Side-chain choices in a minibinder against an ADF-H domain-containing protein

The target, an ADF-H domain-containing protein, had this sequence: MASGVSVADDVKQQFEAIKRDKKHRYLIFYIKDEKQIVVEKSGDRNAKYDSFLQDLMSAGPDDCRYGVYDYEYDHQTQGTAATSLKQKLILMSWCPDTAKIKKKMLYSSSFDALKKALVGIAKYVQATDESEASKEAVEEKLRSTDRS

The starting binder, 93 residues long, had this one: SVRREFEELGYQFELYLKLLSRDERKAERVARKYSGRGAREVRRAVREMIIKMIEFVDSEDEEELRRVIEEARRVMRKYNLDAIARELLRLRQ

Backbone model:
Amino acid sequence: MASGVSVADDVKQQFEAIKRDKKHRYLIFYIKDEKQIVVEKSGDRNAKYDSFLQDLMSAGPDDCRYGVYDYEYDHQTQGTAATSLKQKLILMSWCPDTAKIKKKMLYSSSFDALKKALVGIAKYVQATDESEASKEAVEEKLRSTDRS
Amino acid sequence: SVRREFEELGYQFELYLKLLSRDERKAERVARKYSGRGAREVRRAVREMIIKMIEFVDSEDEEELRRVIEEARRVMRKYNLDAIARELLRLRQ
């Protein structure tokens, strides 16, 4: 195995399709053959956060995944009545405490490569249990940077 | 056993990397206090050790595993990783 896992071009292309075209609500990635991060699945624009978590965790308790979710919300600009639609992309590492040690090590050491490949992520989330991955936890992180 | 010890160190280094990556400002302060080095250098050392452990995780050669264990423990001592992790966990409160 090389000193780092590569990121497939399709990962970058589908991520850009979210940023520019809003083609997907989310993407799920995994490390194929211990060598390359690839897209496993996508969710359409009607998908909800619960669907993202279900897919992110679908490989079971012994495995890990990465995911990108496009969180959209209305934000009122400070000092005005105007609202604007805000888009905040999150990148999540799902490595449950029950995951096999090789999987945990592989995903934790490869996260930086994915961060570098996916420009424009607002928040990085490392989740090892459902509480850390929850909508409430993620929303708290996102709102902590909002002006109100 | 050697296998068990190797795996326990794998979990431990994984925890070090996560804690050092969660909050850059806290990681920098704690890394400098307990290792004398910046967080970026400490994280890099931890990540490089994880990559080496991945190389040997399926090895059936106990001598190889023991050498990797010794290297991991040297990294832990060099950067005072247990103290760093203990403090970063405390600061999560």

The site centered on a target helix bearing Ile101, Lys102, Lys104, Met105, Leu106, Ser108 and Ser109, against which the binder laid its first and third helices. Every structure and binding effect described here was predicted by computation rather than measured. Each variant was made from the incumbent, the best design up to that point, and compared with it.

Glu14→Tyr changed a first-helix residue that lay against target Lys104 and hydrogen-bonded to target Ser108. In terms of predicted binding, it was neither a gain nor a loss. The ring touched both residues, so packing may have made up for the missing hydrogen bond.

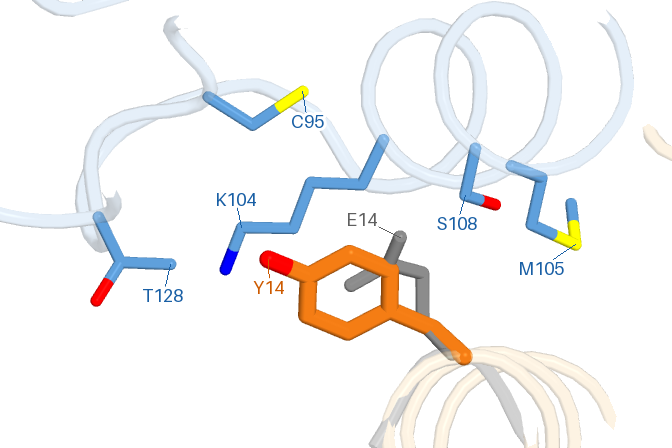
Glu14→Tyr near target Lys104, Met105 and Ser108, with the old side chain gray, the new one orange and target residues blue. Here and below, any dashes link polar atoms that lie close in one sampled model; the text counts only contacts that most of the models share.

Ile54→Val shortened a third-helix residue resting on target Met105 and Leu106. The variant's computed affinity seemed about the same as the incumbent's. Valine kept both contacts, suggesting that the extra carbon was dispensable.

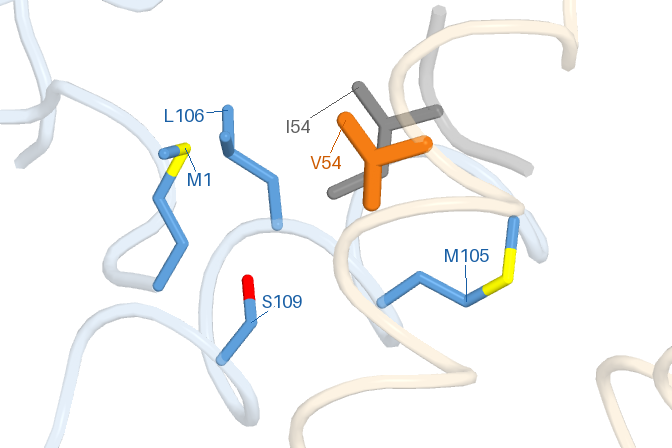
Ile54→Val near target Met105, Leu106 and Ser109.

Glu7→Ile replaced a first-helix residue that grazed target Ile101. Introduced into this binder, it was predicted to be roughly neutral. Isoleucine settled against Ile101, but this hydrophobic contact apparently added little.

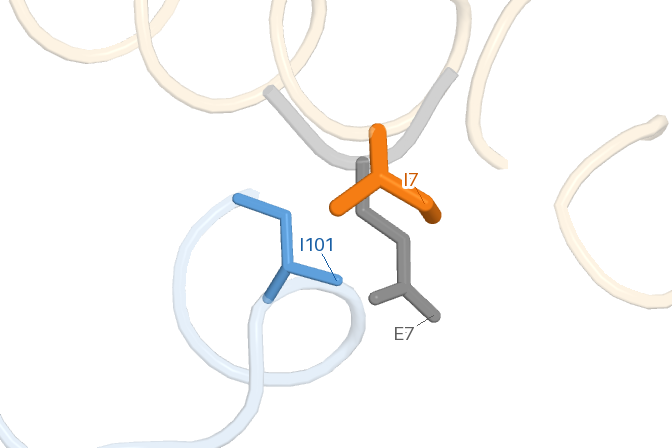
Glu7→Ile beside target Ile101.

Ser21→Thr added a methyl group where the first helix just reached target Gln126. For modelled binding, this was a step backward. Threonine formed a hydrogen bond to Gln126, so the contacts did not explain the loss.

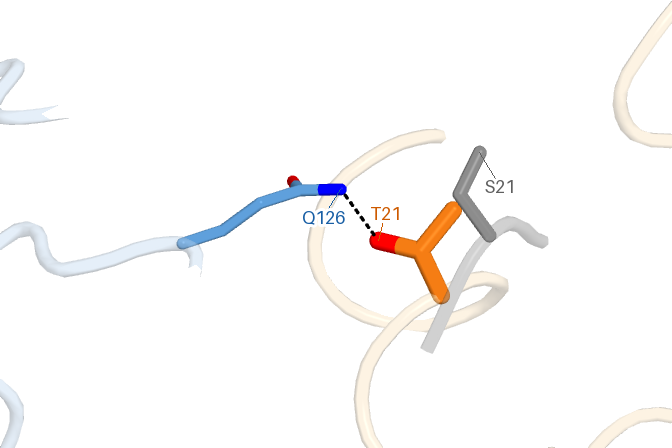
Ser21→Thr beside target Gln126.

Glu14→Asp shortened the acid that met target Lys104 and Ser108. Predicted affinity was higher, and this variant became the incumbent. Aspartate kept both the packing and the hydrogen bond, perhaps with less flexibility to give up on binding.

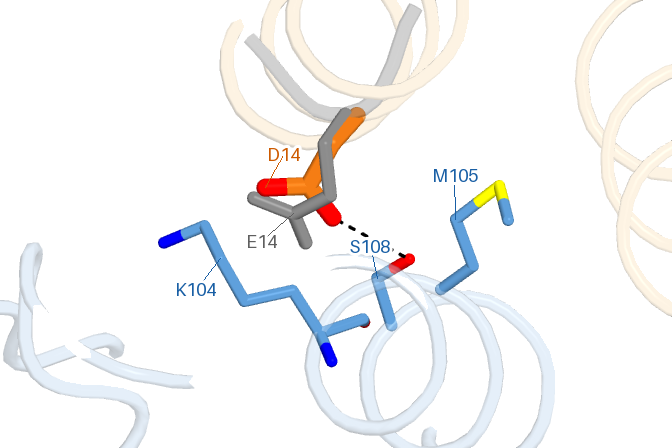
Glu14→Asp near target Lys104, Met105 and Ser108.

Ile54→Trp put a large ring at the position over target Met105 and Leu106. It was a major setback for predicted binding. Tryptophan kept those contacts and reached target Glu34 and Lys102, and binder Ile51 gained contacts too. However, binder Tyr11, Leu17 and Arg47 lost their packing against target Lys104, Ser108 and Ser109, respectively, suggesting that the bulk shifted the whole interface.

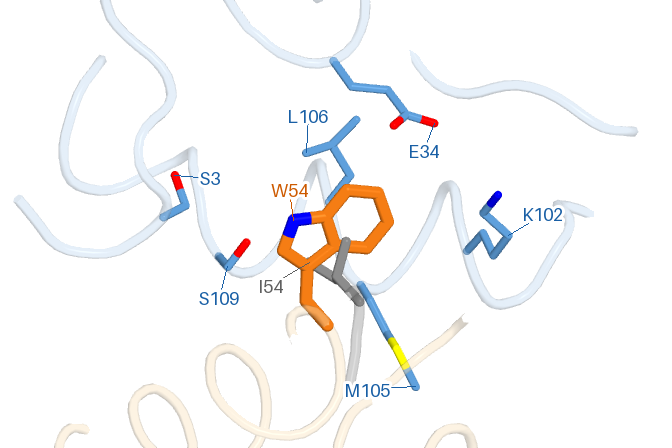
Ile54→Trp among target Glu34, Lys102, Met105 and Leu106.

Ile54→Met offered the same two target residues an unbranched side chain. In computed binding, it fell far behind the incumbent. Methionine touched both, while binder Met53 lost contact with target Met105. Its length may have fitted poorly, though the contacts hardly accounted for so large a drop.

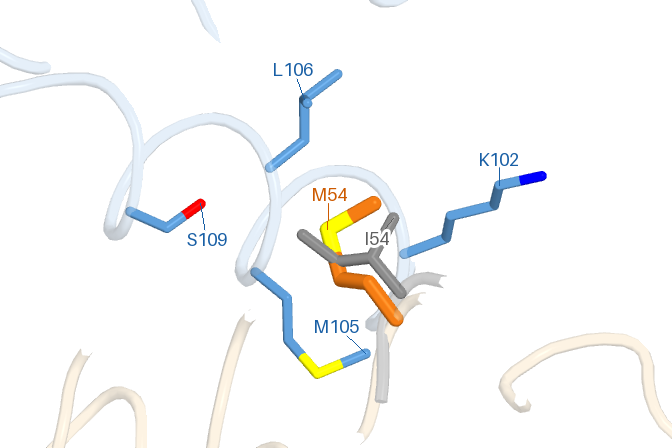
Ile54→Met near target Lys102, Met105 and Leu106.

Tyr11→Glu replaced a first-helix ring lying against target Ile101 and Lys104. Expected affinity rose, and the mutation joined Asp14 in the incumbent. Glutamate still touched Ile101 and formed a salt bridge with Lys104, while binder Lys18 and Arg92 gained bridges to target Glu132. Either charge pairing or removal of the bulky ring could have helped.

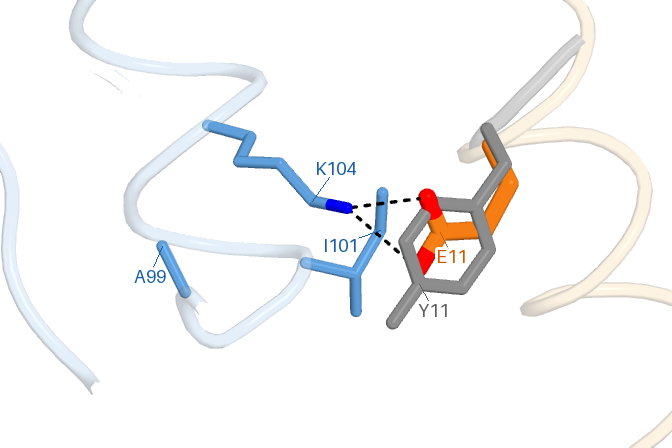
Tyr11→Glu near target Ile101 and Lys104.

Asp14→Val + Ile50→Val altered both helices: the aspartate had touched target Lys104 and hydrogen-bonded to Ser108, and the isoleucine had rested on target Met105. Together they improved predicted binding, and both were carried forward. Val14 contacted target Lys104, Met105 and Ser108, and Val50 contacted target Met105 and Ser109. Two compact nonpolar groups plausibly fitted better around the methionine, but neither could be credited alone.

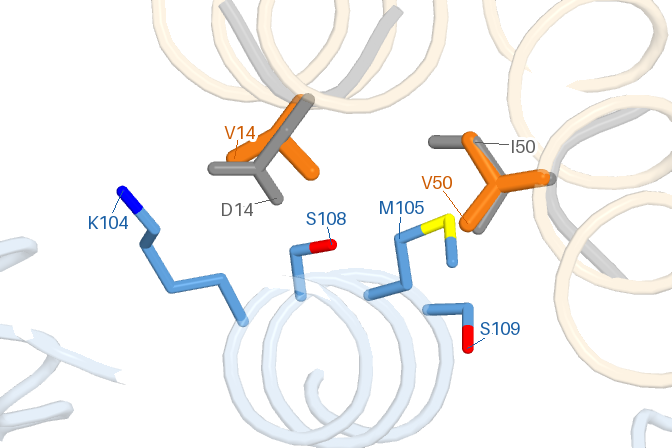
Asp14→Val + Ile50→Val around target Lys104, Met105, Ser108 and Ser109.

Lys18→Arg changed a first-helix residue that lay against target Gln126 and Thr128, with a backbone hydrogen bond to the former, a hydrogen bond to the latter and a salt bridge to target Glu132. Modelled binding showed no real gain or loss. Arginine kept the packing and the backbone bond. The other two links disappeared, as did binder Arg22's bridge to Glu132, so these were probably not essential.

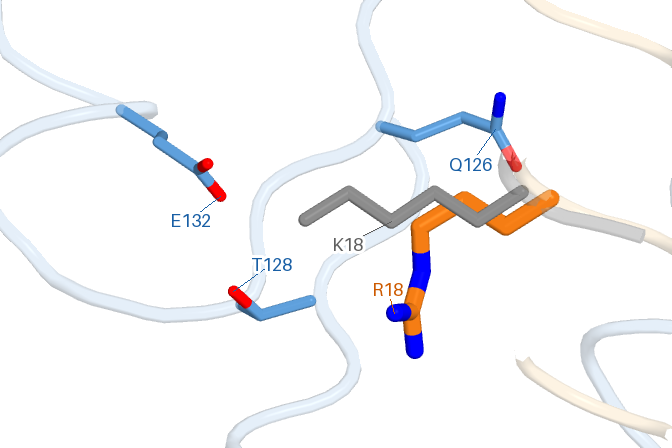
Lys18→Arg near target Gln126, Thr128 and Glu132.

Lys18→Thr + Arg22→Ile replaced both first-helix residues that paired with target Glu132. The variant's predicted affinity was lower than the incumbent's. Thr18 retained only packing against target Gln126, which Ile22 scarcely reached. Since losing both bridges had just been tolerated, the cost may have come from the lost backbone bond, Thr128 packing or overall positive charge, though the two mutations could not be separated.

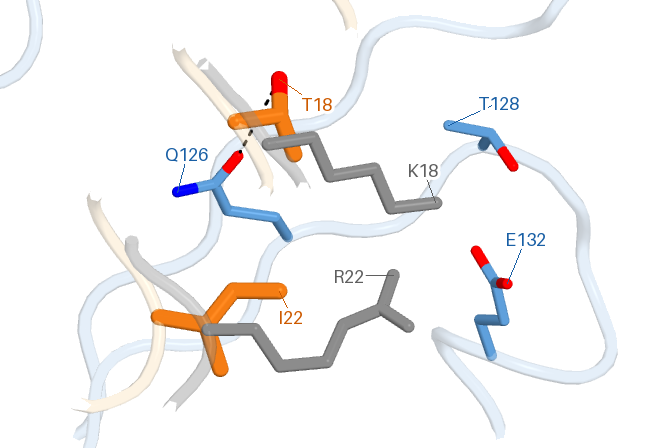
Lys18→Thr + Arg22→Ile near target Gln126, Thr128 and Glu132.

Glu11→Thr removed the acid that touched target Ile101 and paired with target Lys104. In this binder, it was computed to be about neutral. Threonine only brushed those residues, which suggested that the earlier gain here owed more to removing tyrosine than to the salt bridge.

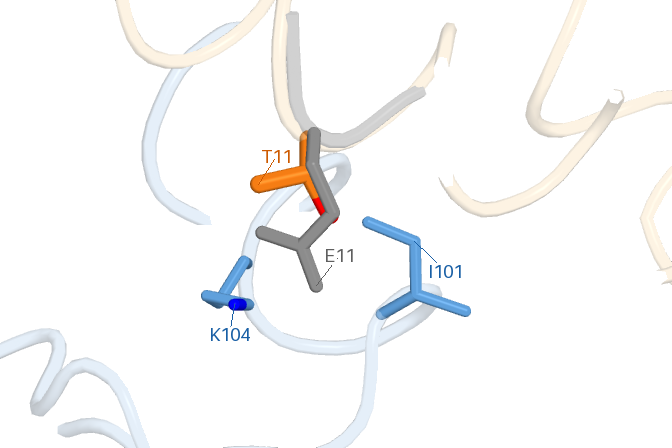
Glu11→Thr near target Ile101 and Lys104.

Gly10→Tyr + Glu11→Val changed that same acid along with a neighboring glycine that lightly touched target Ile101 and Met105. For predicted binding, the pair was a large step backward. No reliable bound arrangement emerged, so new contacts could not be assigned. A ring may have found no room where glycine sat, but valine could also have contributed.

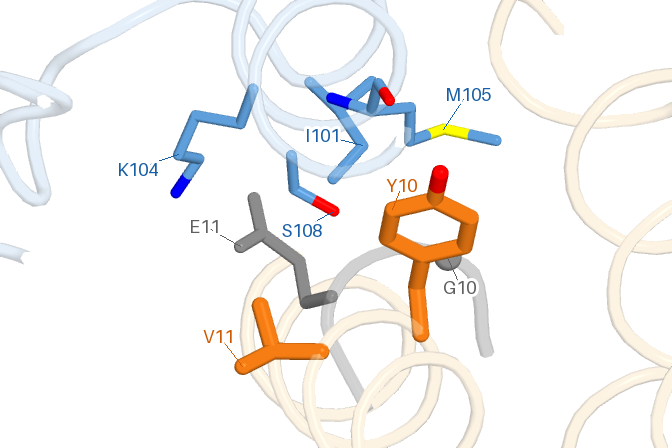
Gly10→Tyr + Glu11→Val with target Ile101, Lys104, Met105 and Ser108.

Glu7→Asp shortened a side chain that, in this incumbent, rested on target Ile101. Modelled affinity appeared essentially unchanged. Aspartate hardly reached Ile101, again implying that this contact mattered little.

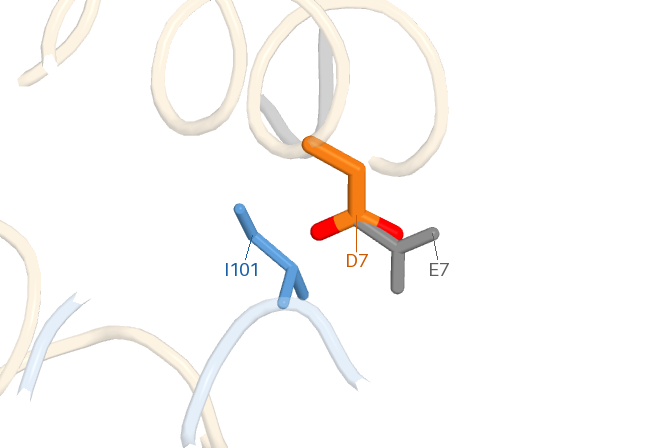
Glu7→Asp beside target Ile101.

Ile51→Lys put a charge on the third helix where isoleucine had met Ser3, in a target loop. The change was predicted to be neutral for binding. Lysine merely skimmed target Gly4 and Ser109. Binder Arg47 exchanged its hydrogen bond to the backbone of Ser109 for packing and a salt bridge with target Asp112, possibly an even trade.

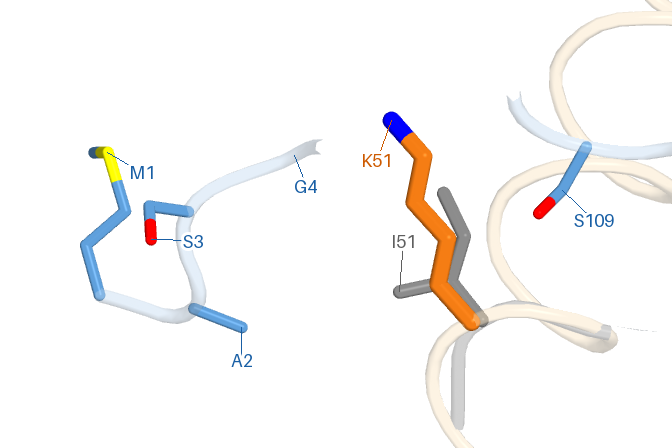
Ile51→Lys near target Ser3, Gly4 and Ser109.

Ile54→Glu placed an acid at the hydrophobic contact with target Met105 and Leu106. In terms of computed binding, it was about level with the incumbent. Glutamate kept both contacts and added target Lys102, while binder Arg47 paired with target Asp112. These gains may have offset two like-charge approaches, binder Glu54 to target Glu34 and binder Arg43 to target Lys115. Binder Met53 again left target Met105, so that loss alone could not explain the Ile54→Met result.

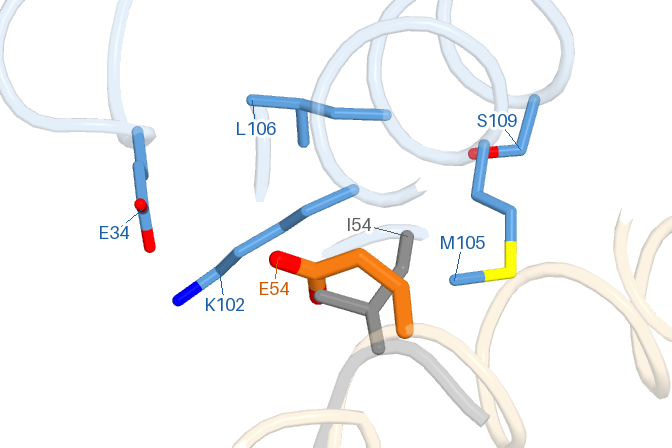
Ile54→Glu among target Glu34, Lys102, Met105 and Leu106.

Glu48→Ile replaced a third-helix residue in faint contact with target Met1. Expected affinity stayed about the same. Isoleucine made no consistent target contact, as might be expected at a peripheral position, and binder Arg22 lost its bridge to target Glu132 without evident cost.

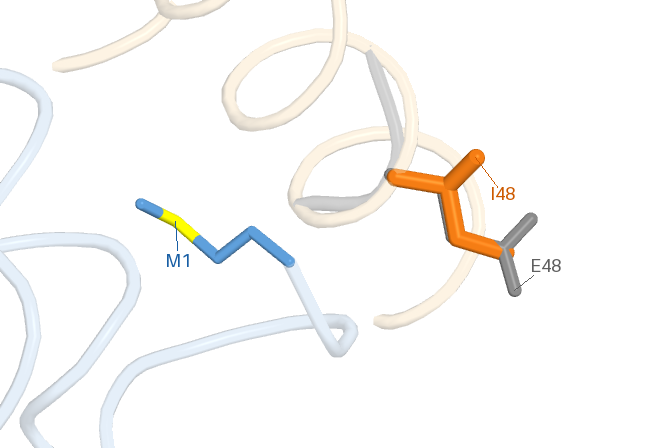
Glu48→Ile with target Met1.

The best design overall carried Tyr11→Glu + Glu14→Val + Ile50→Val. Its predicted binding was far better than the starting design's, and its interface was modelled with confidence.

Its sequence was: SVRREFEELGEQFVLYLKLLSRDERKAERVARKYSGRGAREVRRAVREMVIKMIEFVDSEDEEELRRVIEEARRVMRKYNLDAIARELLRLRQ

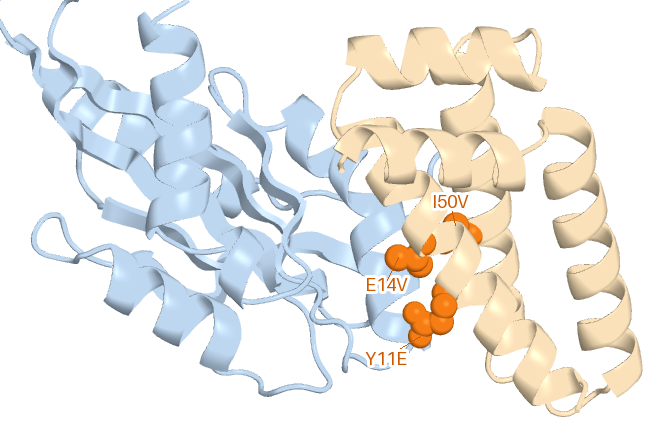
The final complex, with the target pale blue, the binder pale orange and the side chains that differ from the start as orange spheres.

The predictions favored a binder that surrounded target Met105 with nonpolar side chains, here Val14, Val50, Met53, Ile54 and Val57, with binder Leu17 against target Ser108. Compact valines were preferred as a pair at binder positions 14 and 50. Around this core, binder Glu11 and Asp58 paired with target Lys104 and Lys102, although threonine served equally at position 11. Binder position 18 suited a long basic residue reaching target Gln126 and Thr128, while individual bridges to target Glu132 appeared expendable. Binder positions 7, 48 and 51 tolerated the substitutions tried.

The predictions argued most strongly against tryptophan or methionine at binder position 54, where valine and glutamate were accepted, and against Gly10→Tyr + Glu11→Val. They also disfavored tyrosine at binder position 11, threonine at 21, and replacing the basic residues at 18 and 22 together with threonine and isoleucine.